The starting design is a nanobody of 123 residues, modelled against an RNA methyltransferase from Solibacillus, or possibly one domain of that protein.

Target sequence: MKKLFEAQNMLSMKQFERLRFDGMYALEQITEQQYACQTDRFHILIEAKKINVQHLFDSGFLLDCESLQKLVIERIS

Starting nanobody: QVQLQESGGGLVQAGGSLRLSCAASERTDDFFSIGWFRQAPGREREFLAQIILNLNLPYYAESVKDRTTISRDNAKNTVYLEMNNLNADDTGIYFCAAARRPTSGRAEKFDYWGQGTQVTVSS

Residues are numbered sequentially along each chain, not by an antibody scheme. All structures and outcomes here come from computation, and none reflects a measured affinity.

The nanobody meets two stretches of the target. Along the first, binder F32 in CDR1 rests on target L27 and I30. From CDR2, binder I52 lies against target I30, N54 hydrogen-bonds to that residue's backbone, and L55 covers target I30 and T31. From CDR3, binder P102 sits on target E28, and S104 hydrogen-bonds to the backbone of target Y25 and L27.

Along the second stretch, binder L57 meets target V53 and L56, while binder Y59 bridges the two regions, touching target Y25, L27, L56, F57 and D58. The framework contributes too. Binder Y60 pairs its backbone with target L56 and D58, binder E62 hydrogen-bonds to target D58 and S59, and binder Y60 and K65 both lean on target F57.

Each round mutates the nanobody and is compared with the running best, which begins as this design.

Q: What happens when N54S, P58D and S104F are made together?

A: They are predicted to destabilize the complex severely, and no reliable pose emerges. Binder N54 and S104 both bonded to the target's backbone, whereas P58 only grazed target L56. Serine has less reach than asparagine, and phenylalanine has no side-chain hydrogen-bonding group, so both anchors may be lost. The blame cannot be divided among the three mutations.

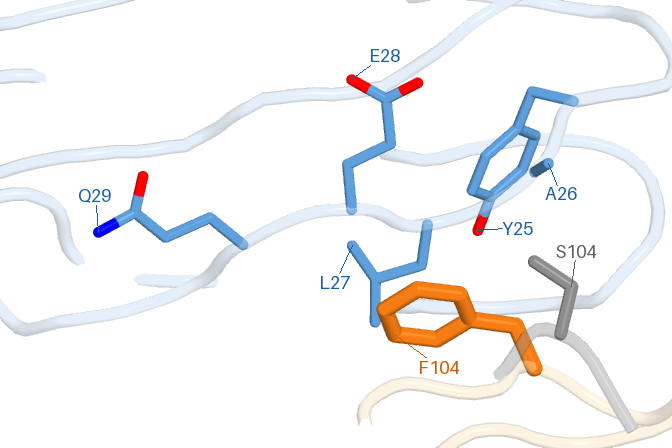
S104F overlaid on the earlier pose near target Y25, A26, L27 and E28, with the old side chain gray, the new one orange and the target's residues blue. Here and below, any dashes link polar atoms that lie close in one sampled model; the discussion ignores those that don't recur across predictions.

Q: How does S104E fare by itself?

A: It is predicted to destabilize the complex greatly. Serine bonded to the backbone of target Y25 and L27; glutamate keeps only the L27 bond and lies against target F57 and D58. Binder R106 picks up a bond to the Y25 backbone, and binder E62 and P102 gain contacts with target F57 and L27 respectively. However, binder L57 loses target L56, and binder Y59 loses target Y25 and D58. The longer, charged side chain seems to fit only at the expense of CDR2 packing.

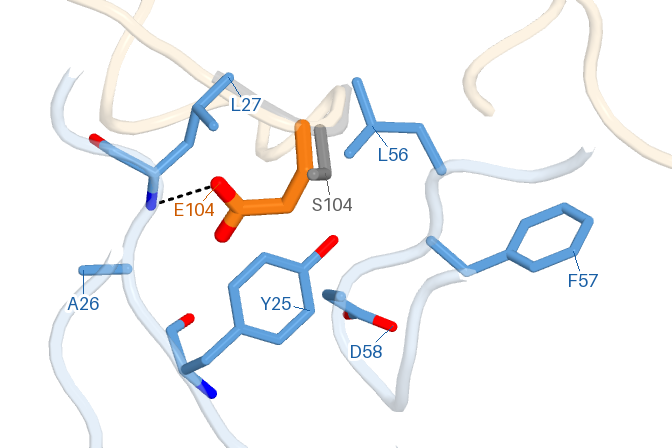
S104E, with the old binder overlaid on the new pose, near target Y25, L27, F57 and D58.

Q: What about valine at the same CDR3 position, S104V?

A: A large destabilization is predicted, with no dependable pose. Valine is only a little larger than serine, but it is branched and has no hydroxyl to offer the backbone of target Y25 and L27. Compactness alone is apparently not enough.

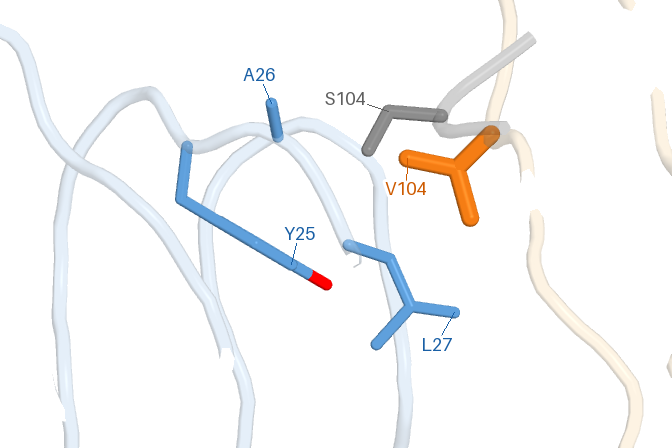
S104V overlaid on the earlier pose beside target Y25, A26 and L27.

Q: And arginine, S104R?

A: This is predicted to destabilize the complex heavily, and the nanobody has no convincing placement. Arginine can donate hydrogen bonds, but from the end of a long, charged chain. Together with glutamate and valine, it suggests that the backbone at target Y25 and L27 needs a partner that is both short and polar.

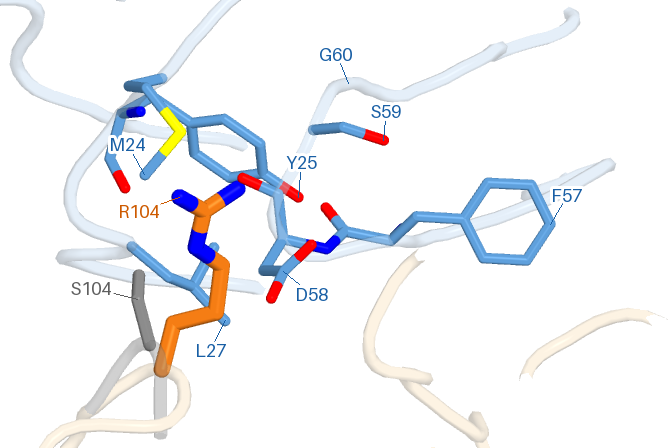
S104R overlaid on the earlier pose among target Y25, L27, F57 and D58.

Q: What comes of combining D30S, P58G and F110Y?

A: The trio is predicted to stabilize the complex, and it becomes the running best. Binder positions 30 in CDR1 and 110 in CDR3 have no persistent target contact before or after, and glycine 58 skims target L56 just as proline did. These contacts do not explain the gain. Glycine might let CDR2 settle more comfortably, but this round cannot credit any single mutation.

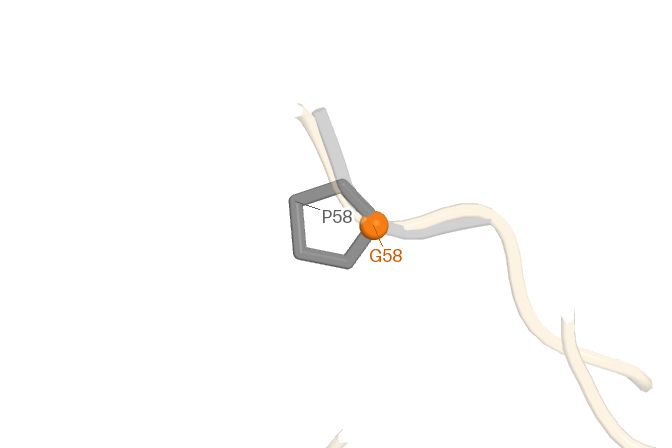
P58G, with no target residue near enough to be drawn.

Q: What does A107E do in CDR3?

A: It is predicted to leave the stability of the complex essentially unchanged, so the running best keeps its alanine. Neither side chain makes lasting contact with the target, which probably leaves the added charge with little to attract or repel there.

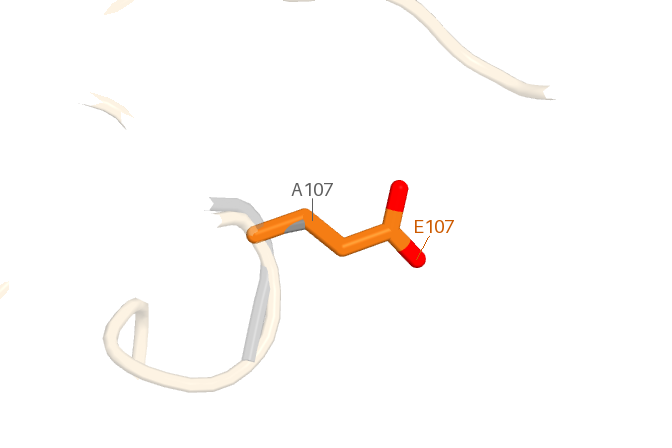
A107E, with no target residue near enough to be drawn.

Q: How do I52L, L57S and G58R play out in CDR2?

A: Together they are predicted to destabilize the complex sharply, leaving no trustworthy pose. Binder I52 rested on target I30, and binder L57 on target V53 and L56. Serine gives up most of that leucine's nonpolar surface, a plausible cost. The altered branching at 52 or the bulky charge at 58, next to target L56, could also contribute.

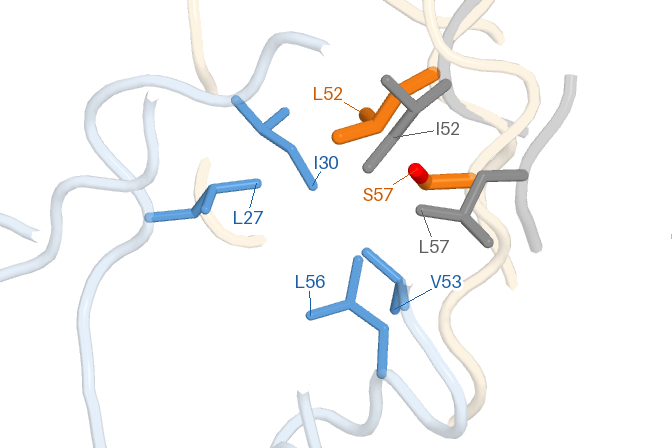
I52L and L57S overlaid on the earlier pose near target L27, I30, V53 and L56.

Q: What is the effect of Y59I?

A: The complex is predicted to be strongly destabilized, and its arrangement becomes uncertain. In the running best, binder Y59 lies against target Y25, L56, F57 and D58. Isoleucine is hydrophobic but shorter and branched near the backbone, so it probably cannot cover the span of the flat ring.

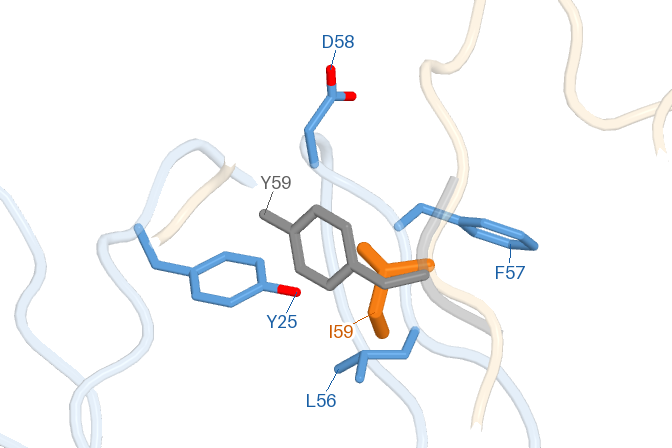
Y59I overlaid on the earlier pose beside target Y25, L56, F57 and D58.

Q: And with leucine there, Y59L?

A: Leucine is also predicted to destabilize the complex greatly, with no reliable pose. Moving the branch point outward does not replace tyrosine's contacts with target Y25 and L56 to D58. The site appears to need more than hydrophobicity, perhaps the ring, its hydroxyl or both.

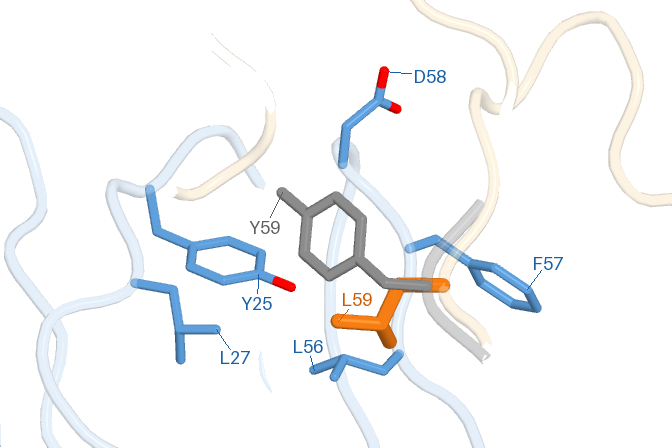
Y59L overlaid on the earlier pose beside target Y25, L27, L56, F57 and D58.

Q: What follows from L55R, G58P and T103S?

A: A severe destabilization is predicted, and no credible pose is found. Binder L55 covered target I30 and T31, while G58 and T103 only brushed target L56 and L27 respectively. Placing a charge over a largely nonpolar patch may be costly, but arginine arrives with the returning proline and a smaller residue at 103, so its share is unknown.

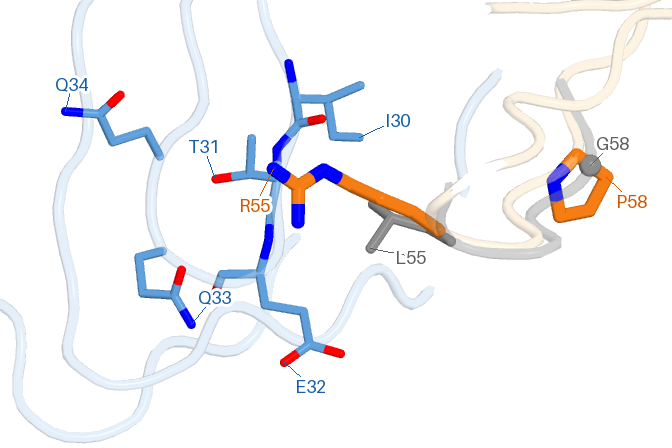
L55R and G58P overlaid on the earlier pose, with target I30, T31, E32, Q33 and Q34.

Q: What does L55N do alone?

A: It is predicted to destabilize the complex by a wide margin. Leucine sat against target I30 and T31, whereas asparagine hardly reaches I30 and loses T31. The two side chains have similar shapes, which suggests that nonpolar surface is what holds this contact together.

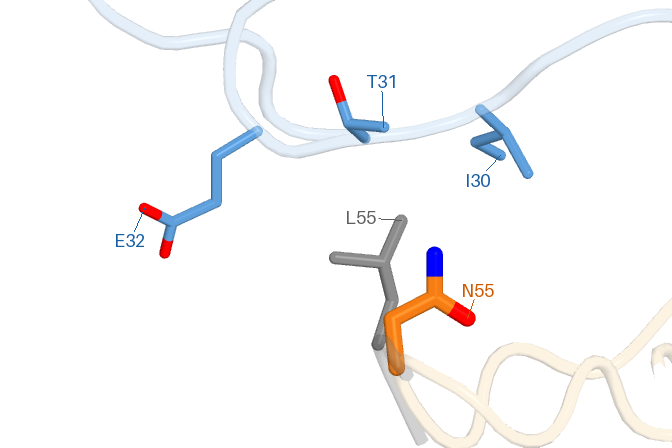
L55N beside target I30, T31 and E32.

Q: How about methionine, L55M?

A: This mutation is predicted to stabilize the complex and joins the running best. Methionine keeps leucine's contacts with target I30 and T31 and extends to E32. Its longer, flexible chain probably follows the surface as the target's strand turns into a loop, while retaining the nonpolar character that asparagine lacked.

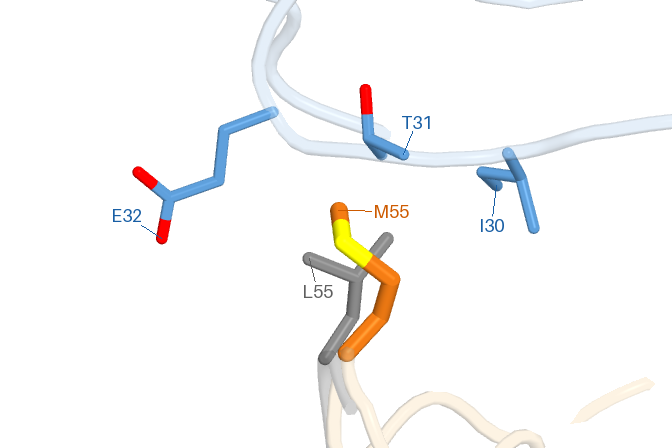
L55M beside target I30, T31 and E32.

Q: Where do M55K, L57I and G58Y lead?

A: They are predicted to destabilize the complex badly, and the pose is unreliable. Lysine puts a charge where methionine lay along target I30, T31 and E32, and the nearby acidic E32 does not rescue the combination. Isoleucine reshapes the residue that met target V53 and L56, and tyrosine adds bulk where glycine skimmed L56. Any of these could be responsible.

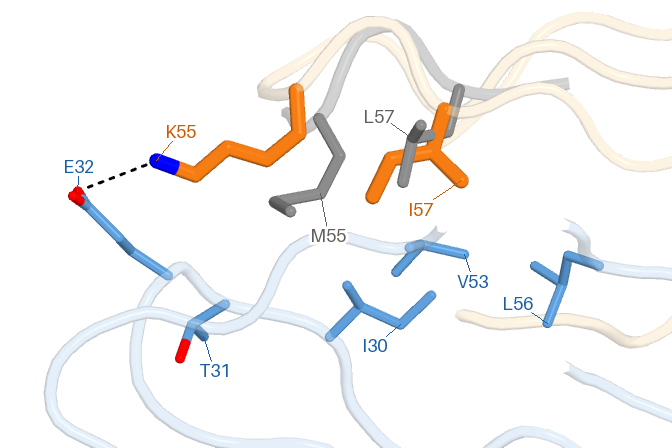
M55K and L57I with target I30, T31, E32, V53 and L56.

Q: What if G58P is the only mutation?

A: Restoring proline is predicted to destabilize the complex, plainly though not drastically, so glycine stays. Both residues make only glancing contact with target L56. The difference may lie in the binder's backbone, where glycine allows angles that proline forbids, right between the contact residues L57 and Y59. This supports a role for P58G in the earlier three-mutation gain.

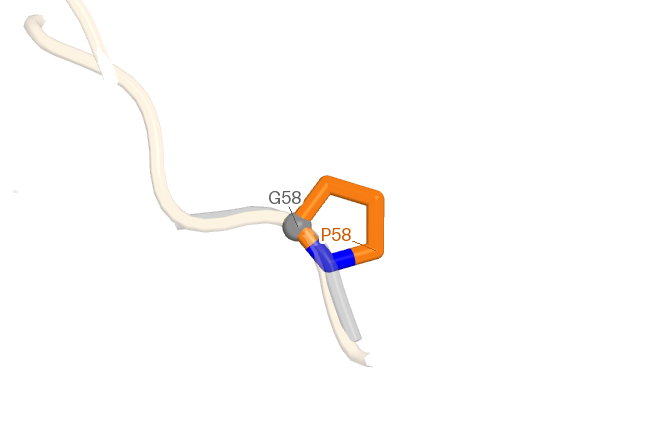
G58P, with no target residue near enough to be drawn.

Q: How does the set G58M, Y59N and S104Y turn out?

A: It is predicted to destabilize the complex profoundly, with no dependable pose. Asparagine removes the ring that met target Y25 and L56 to D58. Tyrosine at 104 retains a hydroxyl but holds it much farther out than the serine that bonded to target Y25 and L27. Both fit earlier patterns, though neither can be separated from the loss of glycine at 58.

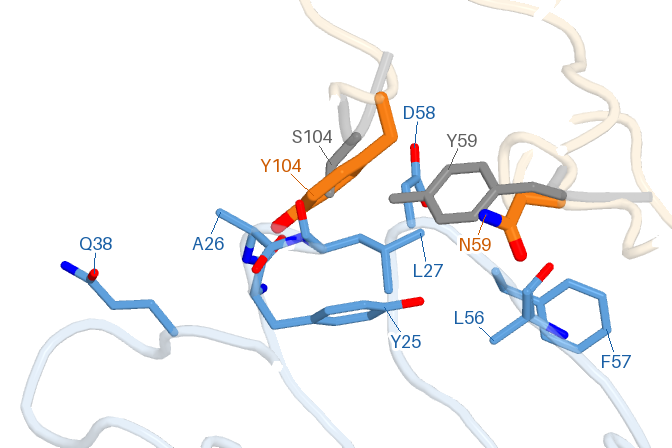
S104Y and Y59N overlaid on the earlier pose near target Y25, L27, L56, F57 and D58.

Q: What about G58Y, Y59K and S104F?

A: A major destabilization is predicted, and the model cannot place the nanobody convincingly. Binder 59 trades its ring for a flexible, charged chain, and binder 104 loses the hydroxyl that served the target's backbone. A tyrosine at 58, where glycine hardly met target L56, does not compensate. The individual costs remain unresolved.

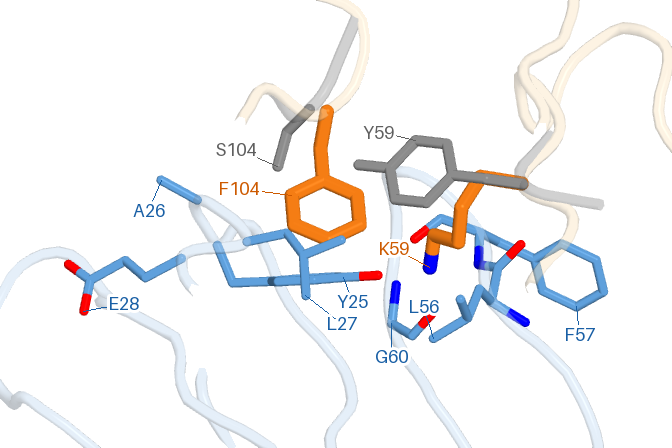
Y59K and S104F overlaid on the earlier pose near target Y25, L27, L56 and F57.

Q: What results from F32I, Y59L and P102N, one in each CDR?

A: The combination is predicted to destabilize the complex greatly and yields no reliable pose. It removes the binder's aromatic ring from target L27 and I30, another from the patch around target F57, and the proline resting on target E28. Y59L alone already had a large predicted cost, so little can be learned about the other two.

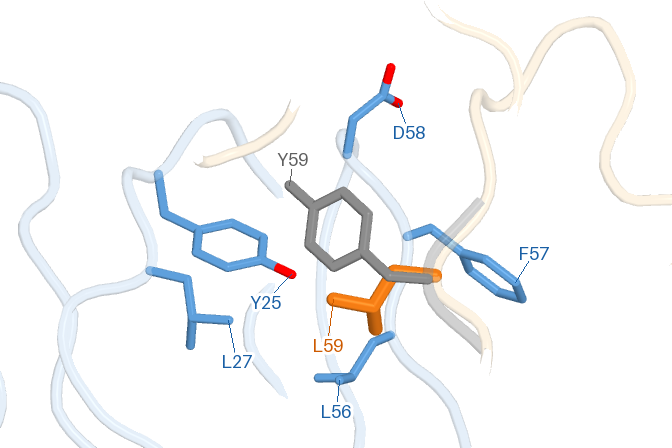
Y59L overlaid on the earlier pose beside target Y25, L27, L56, F57 and D58.

Q: What do N54D, L57F and Y59G do together?

A: They are predicted to destabilize the complex severely, again without a credible pose. Aspartate lacks the side-chain donor that asparagine may use to bond to the backbone of target I30. Phenylalanine brings more bulk to target V53 and L56, and glycine strips away the side chain that spanned target Y25 and L56 to D58. Losing tyrosine is a likely cause, though it is not isolated here.

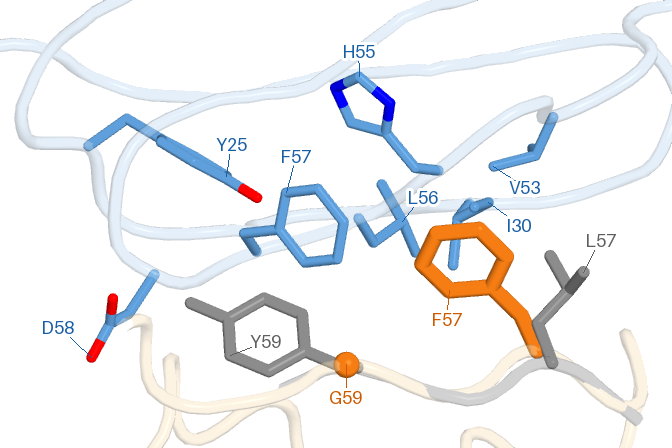
L57F and Y59G overlaid on the earlier pose near target Y25, V53, L56, F57 and D58.

The best design overall carries D30S, L55M, P58G and F110Y. It is predicted to form a far more stable complex than the starting nanobody, and its modelled interface is held with moderate confidence.

Final nanobody: QVQLQESGGGLVQAGGSLRLSCAASERTDSFFSIGWFRQAPGREREFLAQIILNMNLGYYAESVKDRTTISRDNAKNTVYLEMNNLNADDTGIYFCAAARRPTSGRAEKYDYWGQGTQVTVSS

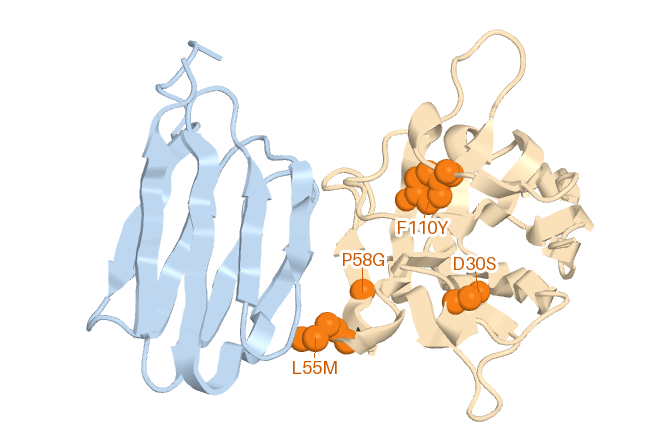
The whole final complex, with the target pale blue, the binder pale orange and the side chains that differ from the start shown as orange spheres.

For this target, the predictions favor nonpolar packing combined with closely placed hydrogen bonds to its backbone. The clearest preferences are serine at binder 104, facing target Y25 and L27; tyrosine at binder 59, spanning target Y25, L56, F57 and D58; and a long nonpolar side chain at binder 55, where methionine covers target I30 to E32. Glycine is favored over proline at binder 58, probably for its flexibility.

The rest of the modelled interface rests on binder F32, I52, L57 and P102 for packing, N54 for its bond to target I30, and framework residues Y60, E62 and K65 along target L56 to S59. None was mutated alone, so the case for keeping them comes mainly from their contacts. The separate value of binder S30 and Y110 is unknown.

The predictions argue against long, charged or nonpolar side chains at binder 104, against giving up the tyrosine at 59 even for another hydrophobic residue, and against a short polar residue at 55.